A tyrosine on a loop lies at the heart of this site on an L,D-TPase catalytic domain-containing protein from Bdellovibrio. Beside it runs a helix bearing alanine, methionine and valine.

Target sequence: MKTLSLVLSVLISAGSFAFADTRSYCDEIERLDQLQHLTSDQFKNFFIDGTKIDRIVISKDRKKLYALRDDVVLKSYDVAFGSVPYGPKQFEGDHKTPEGIYTIDSKNPESAYYLGLHIDYPNKADRAFAKSKGRSAGGDIMIHGFPNDAAKNAMVSAVHPFYNWTTGCIALTNLEIQQLYTMTKKGTKVEICKMKAPPTQPAPPPETPQPPEDVEQ

Starting binder sequence: LKGLPEEDQEFFRASEAFFSLVLQLVYKLKDAEEVRRKIRKLLRRAKREGGTPRQLVLEARKVYEAA

Structure prediction before any mutation:
Amino acid sequence: MKTLSLVLSVLISAGSFAFADTRSYCDEIERLDQLQHLTSDQFKNFFIDGTKIDRIVISKDRKKLYALRDDVVLKSYDVAFGSVPYGPKQFEGDHKTPEGIYTIDSKNPESAYYLGLHIDYPNKADRAFAKSKGRSAGGDIMIHGFPNDAAKNAMVSAVHPFYNWTTGCIALTNLEIQQLYTMTKKGTKVEICKMKAPPTQPAPPPETPQPPEDVEQ
Amino acid sequence: LKGLPEEDQEFFRASEAFFSLVLQLVYKLKDAEEVRRKIRKLLRRAKREGGTPRQLVLEARKVYEAA
Repeated sequence: MKTLSLVLSVLISAGSFAFADTRSYCDEIERLDQLQHLTSDQFKNFFIDGTKIDRIVISKDRKKLYALRDDVVLKSYDVAFGSVPYGPKQFEGDHKTPEGIYTIDSKNPESAYYLGLHIDYPNKADRAFAKSKGRSAGGDIMIHGFPNDAAKNAMVSAVHPFYNWTTGCIALTNLEIQQLYTMTKKGTKVEICKMKAPPTQPAPPPETPQPPEDVEQ
Repeated sequence: LKGLPEEDQEFFRASEAFFSLVLQLVYKLKDAEEVRRKIRKLLRRAKREGGTPRQLVLEARKVYEAA
């Protein structure tokens, strides 16, 4: 296992190219999670060299964001999502995070949340679904940092990443979004993987119970 | 929030109450690290015991009142 991870890293570092653009990583989250991440020094070297990622993969099940280049996980981050945790964003104001295939369509260095990478939600399918229900799909979904407001920053720092606190965006710490922002270009593909089941939570931290029985007492 | 299933609406309301209490604790203590420590302890306990958002609100209120 250790030997396999080392060999894979070396081969990819030798400049081999996978055809990752047609590939979906959402069926491979376990593999991405098991890949040996770069050491701090290795990551620093990629970062200083100006290396850009070619894919962002977000697992709701794992509450992780994986930054990839050429099938190699350069970095992964623990993230927080919209405060209504189960299911894809469908409507404006539902406080859910989208699921599906998206693209980074702009970068915002002046975000109220430190730095922002704008995701092109709603896509055509998202708009069509919301319209079929007579609703707006919403918009303005970003990957971003913490609030600039000091009191809100302190509140978020206390709960992040263990509790989902956004209105539908994907949140990182300020150090983490600075790393990702620097490595991400406009046009980068974003996969937001479907959550498999309502969180009954053996492992991942978001406290997202769906207790129908609580209503009955 | 209108139009969401009732359980989603209830989860949202409980989460907002929890955030409000944490924010109030920030203002009360004026020490972000102490708030972080108190709330992280509460969240770790809730993870171990399967705490619901409503249970988190109750526990956060106790932390606020004791501070």

The binder has three helices and 67 residues, so every higher residue number belongs to the target. Each variant is compared with its parent, the best design so far. All structures, gains, losses and neutral effects are computational estimates, not measurements.

Problem: Could you help me understand how D8A with L43F affects recognition of the target?

Solution: Predicted recognition suffers badly. In the parent, D8 on helix 1 touches target V84 and forms a salt bridge with K96, while L43 on helix 2 meets V159. The variant cannot be placed reliably. Lost charge pairing or crowding by the new ring could be responsible.

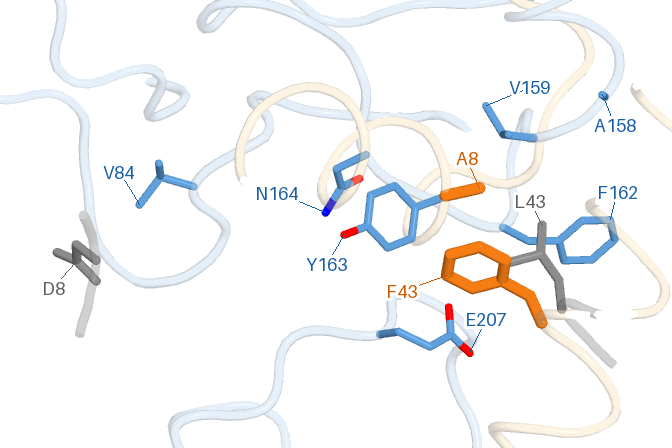
D8A and L43F overlaid on the parent's pose, old side chains gray and new ones orange, with target residues including V84, V159 and Y163 in blue. Each close-up shows one of several predicted models, with close polar atoms joined by dashes; some don't hold up in repeat predictions, and the text doesn't count them.

Problem: Quick question: do L4E and K47S improve binding?

Solution: No, predicted binding is far worse, with no dependable pose. The binder's loop residue L4 rests against target D94, so glutamate there may bring like charges together. K47 on helix 2 has no stable target contact, though its swap could also contribute.

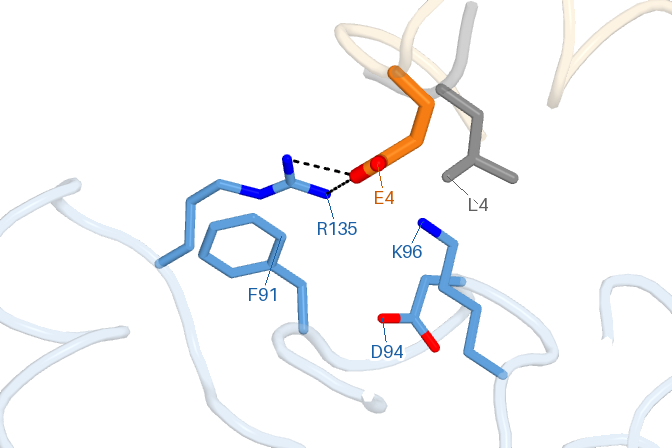
L4E with target F91, D94, K96 and R135.

Problem: Tell me if L43A with L56G compromises binding.

Solution: Yes, modelled binding is compromised. Position 43 trades target V159 for F162 and the loop tyrosine, Y163, while position 56 on helix 3 lets go of Y163. The binder shifts, and its V26 loses A151 and M155. Shrinking both leucines may remove support for the binding face.

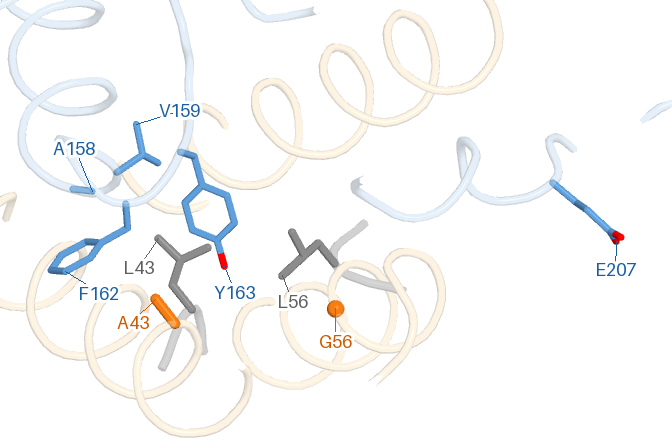
L43A and L56G with target V159, F162 and Y163.

Problem: I wonder what R36K does to recognition.

Solution: Predicted recognition improves, and this becomes the parent. R36 on helix 2 touches target A158 and hydrogen-bonds to the side chain and backbone of S157. In a shifted pose, lysine keeps the positive charge but shows only the A158 contact, so the contacts leave the gain unexplained.

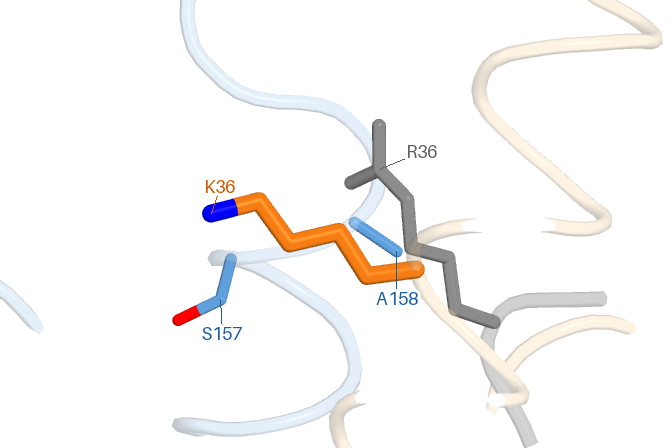
R36K with target S157 and A158.

Problem: Do F11R and F12I make the binder bind better?

Solution: Yes, computed binding rises sharply, and both swaps carry forward. On helix 1, position 11 moves from target P85 to V84, while I12 keeps the contacts with V84 and H95. Elsewhere, binder R40 gains packing against A158 and S15 loses its packing against Y163. These target loops may suit a flexible chain and a compact hydrophobe better than two rings, but neither swap can be credited alone.

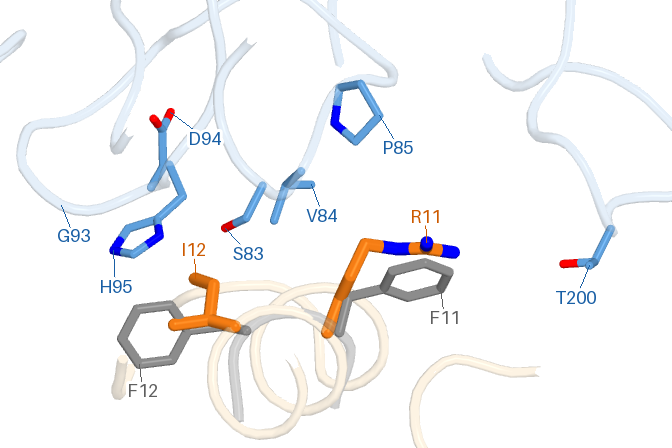
F11R and F12I with target V84, P85 and H95.

Problem: Tell me if I39V with L58E weakens binding.

Solution: No, predicted binding is about the same, and the parent stays. The shorter valine on helix 2 still reaches target A158, although binder R40 stops packing there. Position 58 on helix 3 has no lasting target contact either way, which may be why a charge is tolerated.

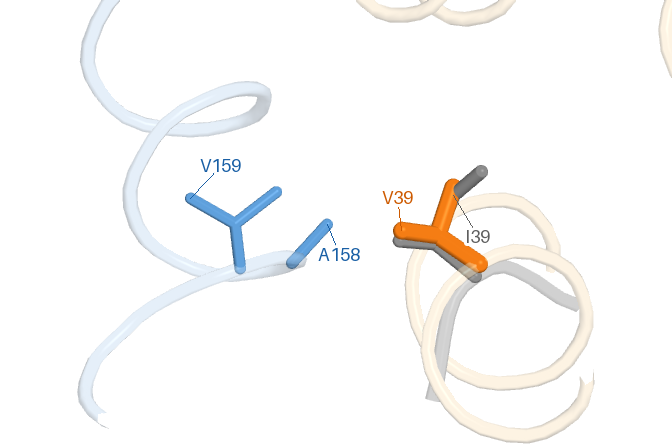
I39V with target A158 and V159.

Problem: Could you explain the effect of F18Y and L23E on recognition?

Solution: Recognition is predicted to suffer greatly, and no reliable pose emerges. On the parent's helix 1, F18 lies against target V159 and Y163, and L23 against A151 and M155. Burying a hydroxyl and a charge on this largely nonpolar surface probably costs favorable interactions with water, though each swap's share is unknown.

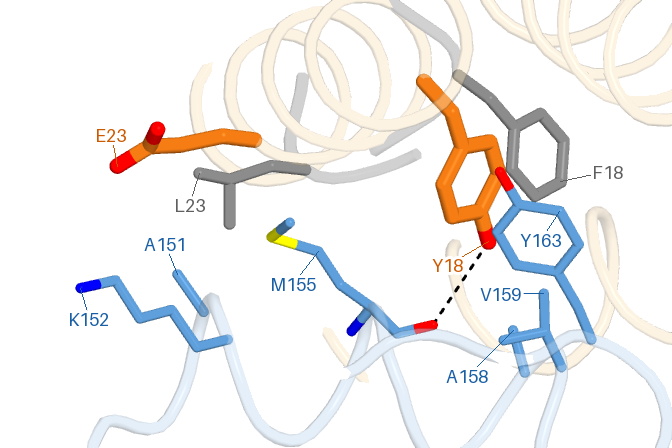
F18Y and L23E with target A151, M155, V159 and Y163.

Problem: Quick question: does G3D with I12N help binding?

Solution: No, modelled binding falls steeply. In the binder's opening loop, G3 only grazes target R135, whereas D3 forms a salt bridge with it. However, N12 keeps H95 but loses V84, and the pose shifts. The new charge pair apparently cannot offset the lost hydrophobic contact.

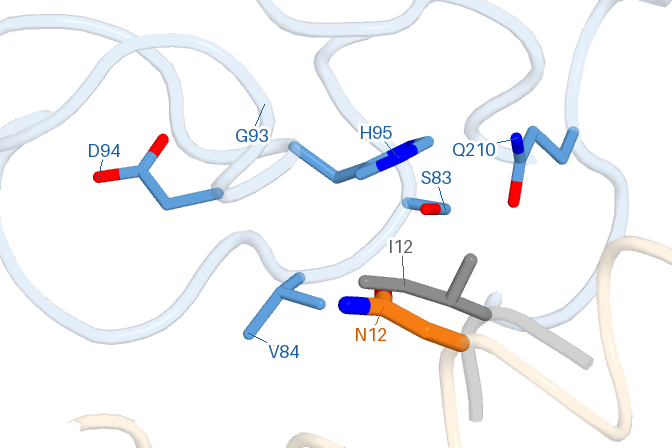
I12N with target V84, D94 and H95.

Problem: Tell me if F19Y with I39M compromises binding.

Solution: No, computed binding is essentially unchanged, and the parent is kept. F19 on helix 1 touches target M155, Y163 and W165, while Y19 retains only M155. M39 adds V159 to its A158 contact, and binder S15 gains a hydrogen bond to S83. Gains and losses may cancel.

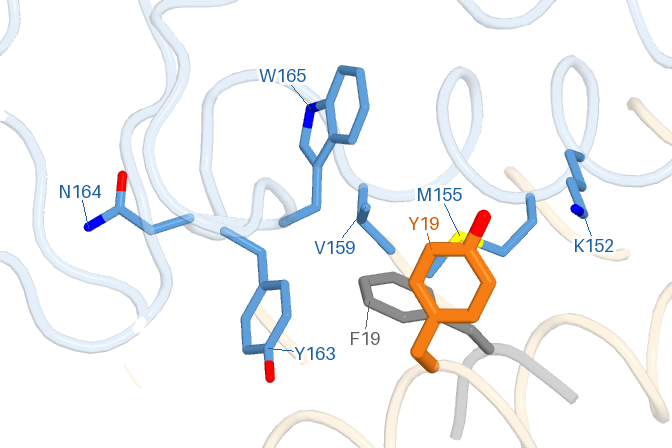
F19Y with target M155, Y163 and W165.

Problem: I wonder how F19M with I39V affects recognition.

Solution: Predicted recognition improves, and both swaps join the parent. M19 keeps target M155, Y163 and W165 and adds V159, while V39 stays on A158. Binder V22 also gains V159, and L43 gains Y163. Flexible methionine may fit this patch better than a rigid ring. The earlier neutral variant containing I39V points toward M19, without isolating it.

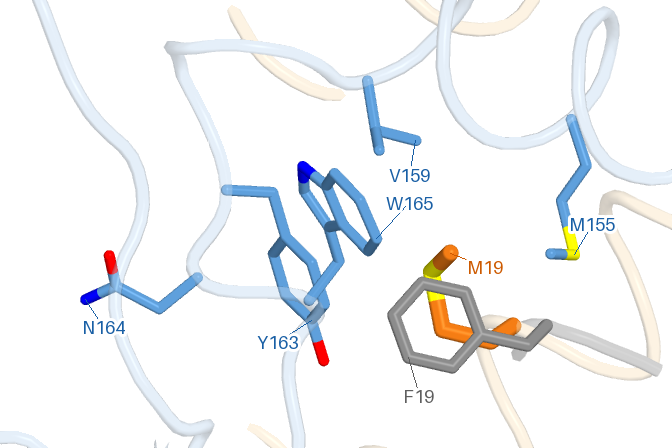
F19M with target M155, V159, Y163 and W165.

Problem: Does A32P make the binder bind better?

Solution: No, expected binding stays about the same, so the swap is not kept. A32 on helix 2 just brushes target A154, and proline sits more fully against it. That small nonpolar contact seems to add little.

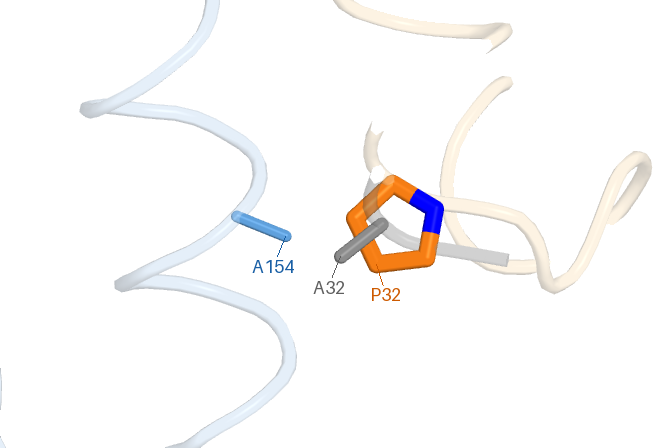
A32P with target A154.

Problem: Tell me if V22W compromises binding.

Solution: Yes, predicted binding weakens. V22 on helix 1 nestles against target M155 and V159, which tryptophan only skims. The binder shifts, and despite new contacts elsewhere, its F18 loses V159 and its L56 loses Y163. The large ring probably does not fit where valine does.

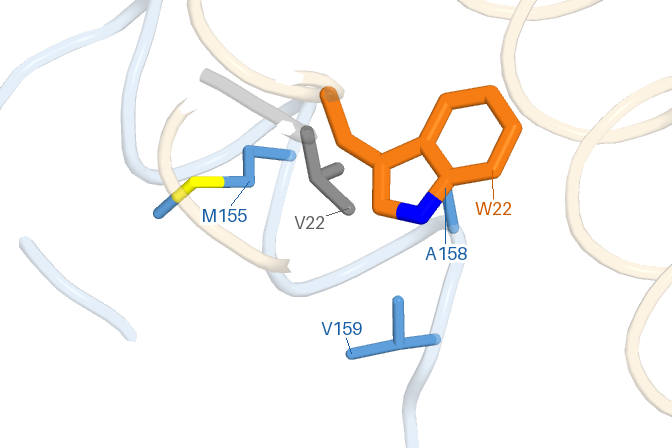
V22W with target M155, A158 and V159.

Problem: Could you help me understand what Y27L does to recognition?

Solution: Modelled recognition looks essentially the same, and the parent stands. Y27 on helix 1 leans on target A151, which leucine hardly reaches, and binder R11 loses a contact with S83. Neither contact appears essential.

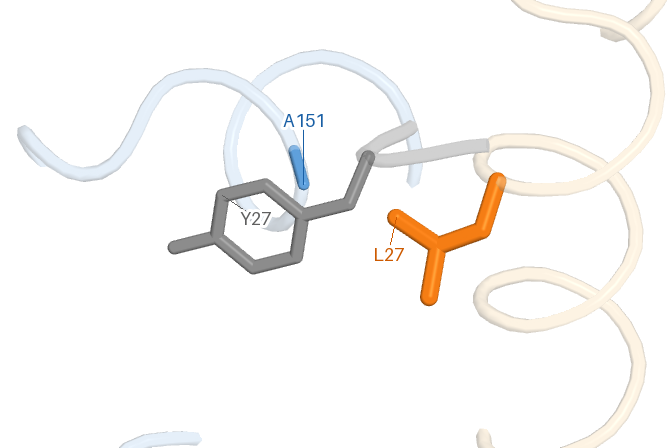
Y27L with target A151.

Problem: Quick question: do D8Y and V26D improve binding?

Solution: No, predicted binding is far worse, and the pose is uncertain. Tyrosine removes the charge that pairs with target K96, while aspartate puts a charge where V26 on helix 1 covers the nonpolar A151, A154 and M155. Either could be damaging.

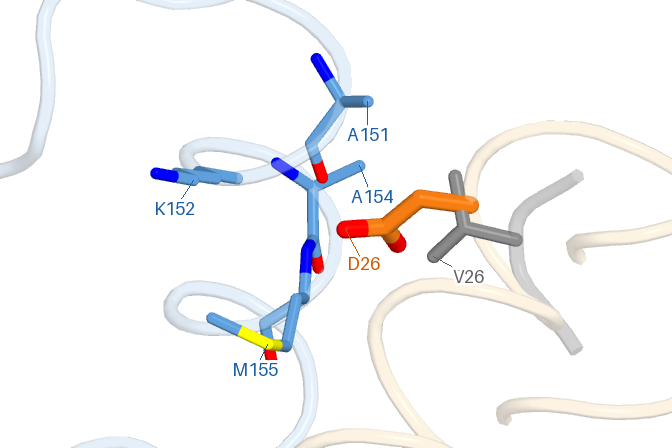
V26D overlaid on the parent's pose, with target A151, A154 and M155.

Problem: Tell me if I12Y with M19V compromises binding.

Solution: Yes, computed binding drops. Y12 keeps target H95 but loses V84 and D94, and V19 holds only M155. Binder S15 moves its hydrogen bond from Y163 to S83, and R11 leaves S83 and V84. Tyrosine may be too bulky, valine too short, or both.

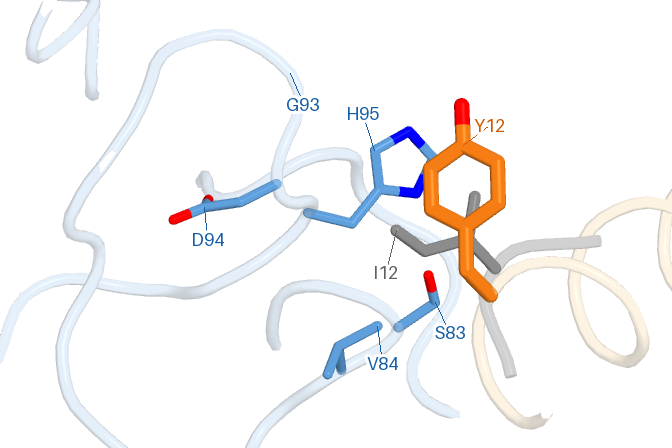
I12Y with target V84, D94 and H95.

The best design overall carries F11R, I12 from the swap F12I, F19M, R36K and I39V. It is predicted to bind far better than the start, with a confidently modelled interface.

Final binder sequence: LKGLPEEDQERIRASEAFMSLVLQLVYKLKDAEEVKRKVRKLLRRAKREGGTPRQLVLEARKVYEAA

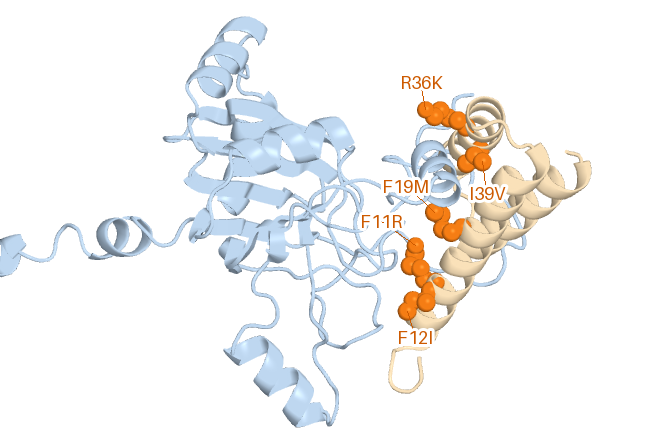
The final complex, with the target pale blue, the binder pale orange and side chains that differ from the start as orange spheres.

The predictions favor a nonpolar binder face over the target's A151 to V159 helix and neighboring Y163 and W165. Helix 1 supplies aromatic F18, flexible M19 and aliphatic V22, L23 and V26, supported by V39, L43 and L56 from the other helices. At the target loops bearing V84 and H95, they favor nonpolar L4, the combination of R11 with compact I12, and acidic D8 opposite K96. Hydrogen bonds complete the final model, from binder S15 to Y163, K36 to S157, and R40 to the backbone of S157, A158 and H160.

Binder positions 27, 32, 39 and 58 appear tolerant of the swaps tried. The predictions argue against a bulky ring at 22. On the less direct evidence of paired swaps, they also disfavor acids at 4, 23 or 26, losing the acid at 8, polar or bulky side chains at 12, and trimming both leucines at 43 and 56.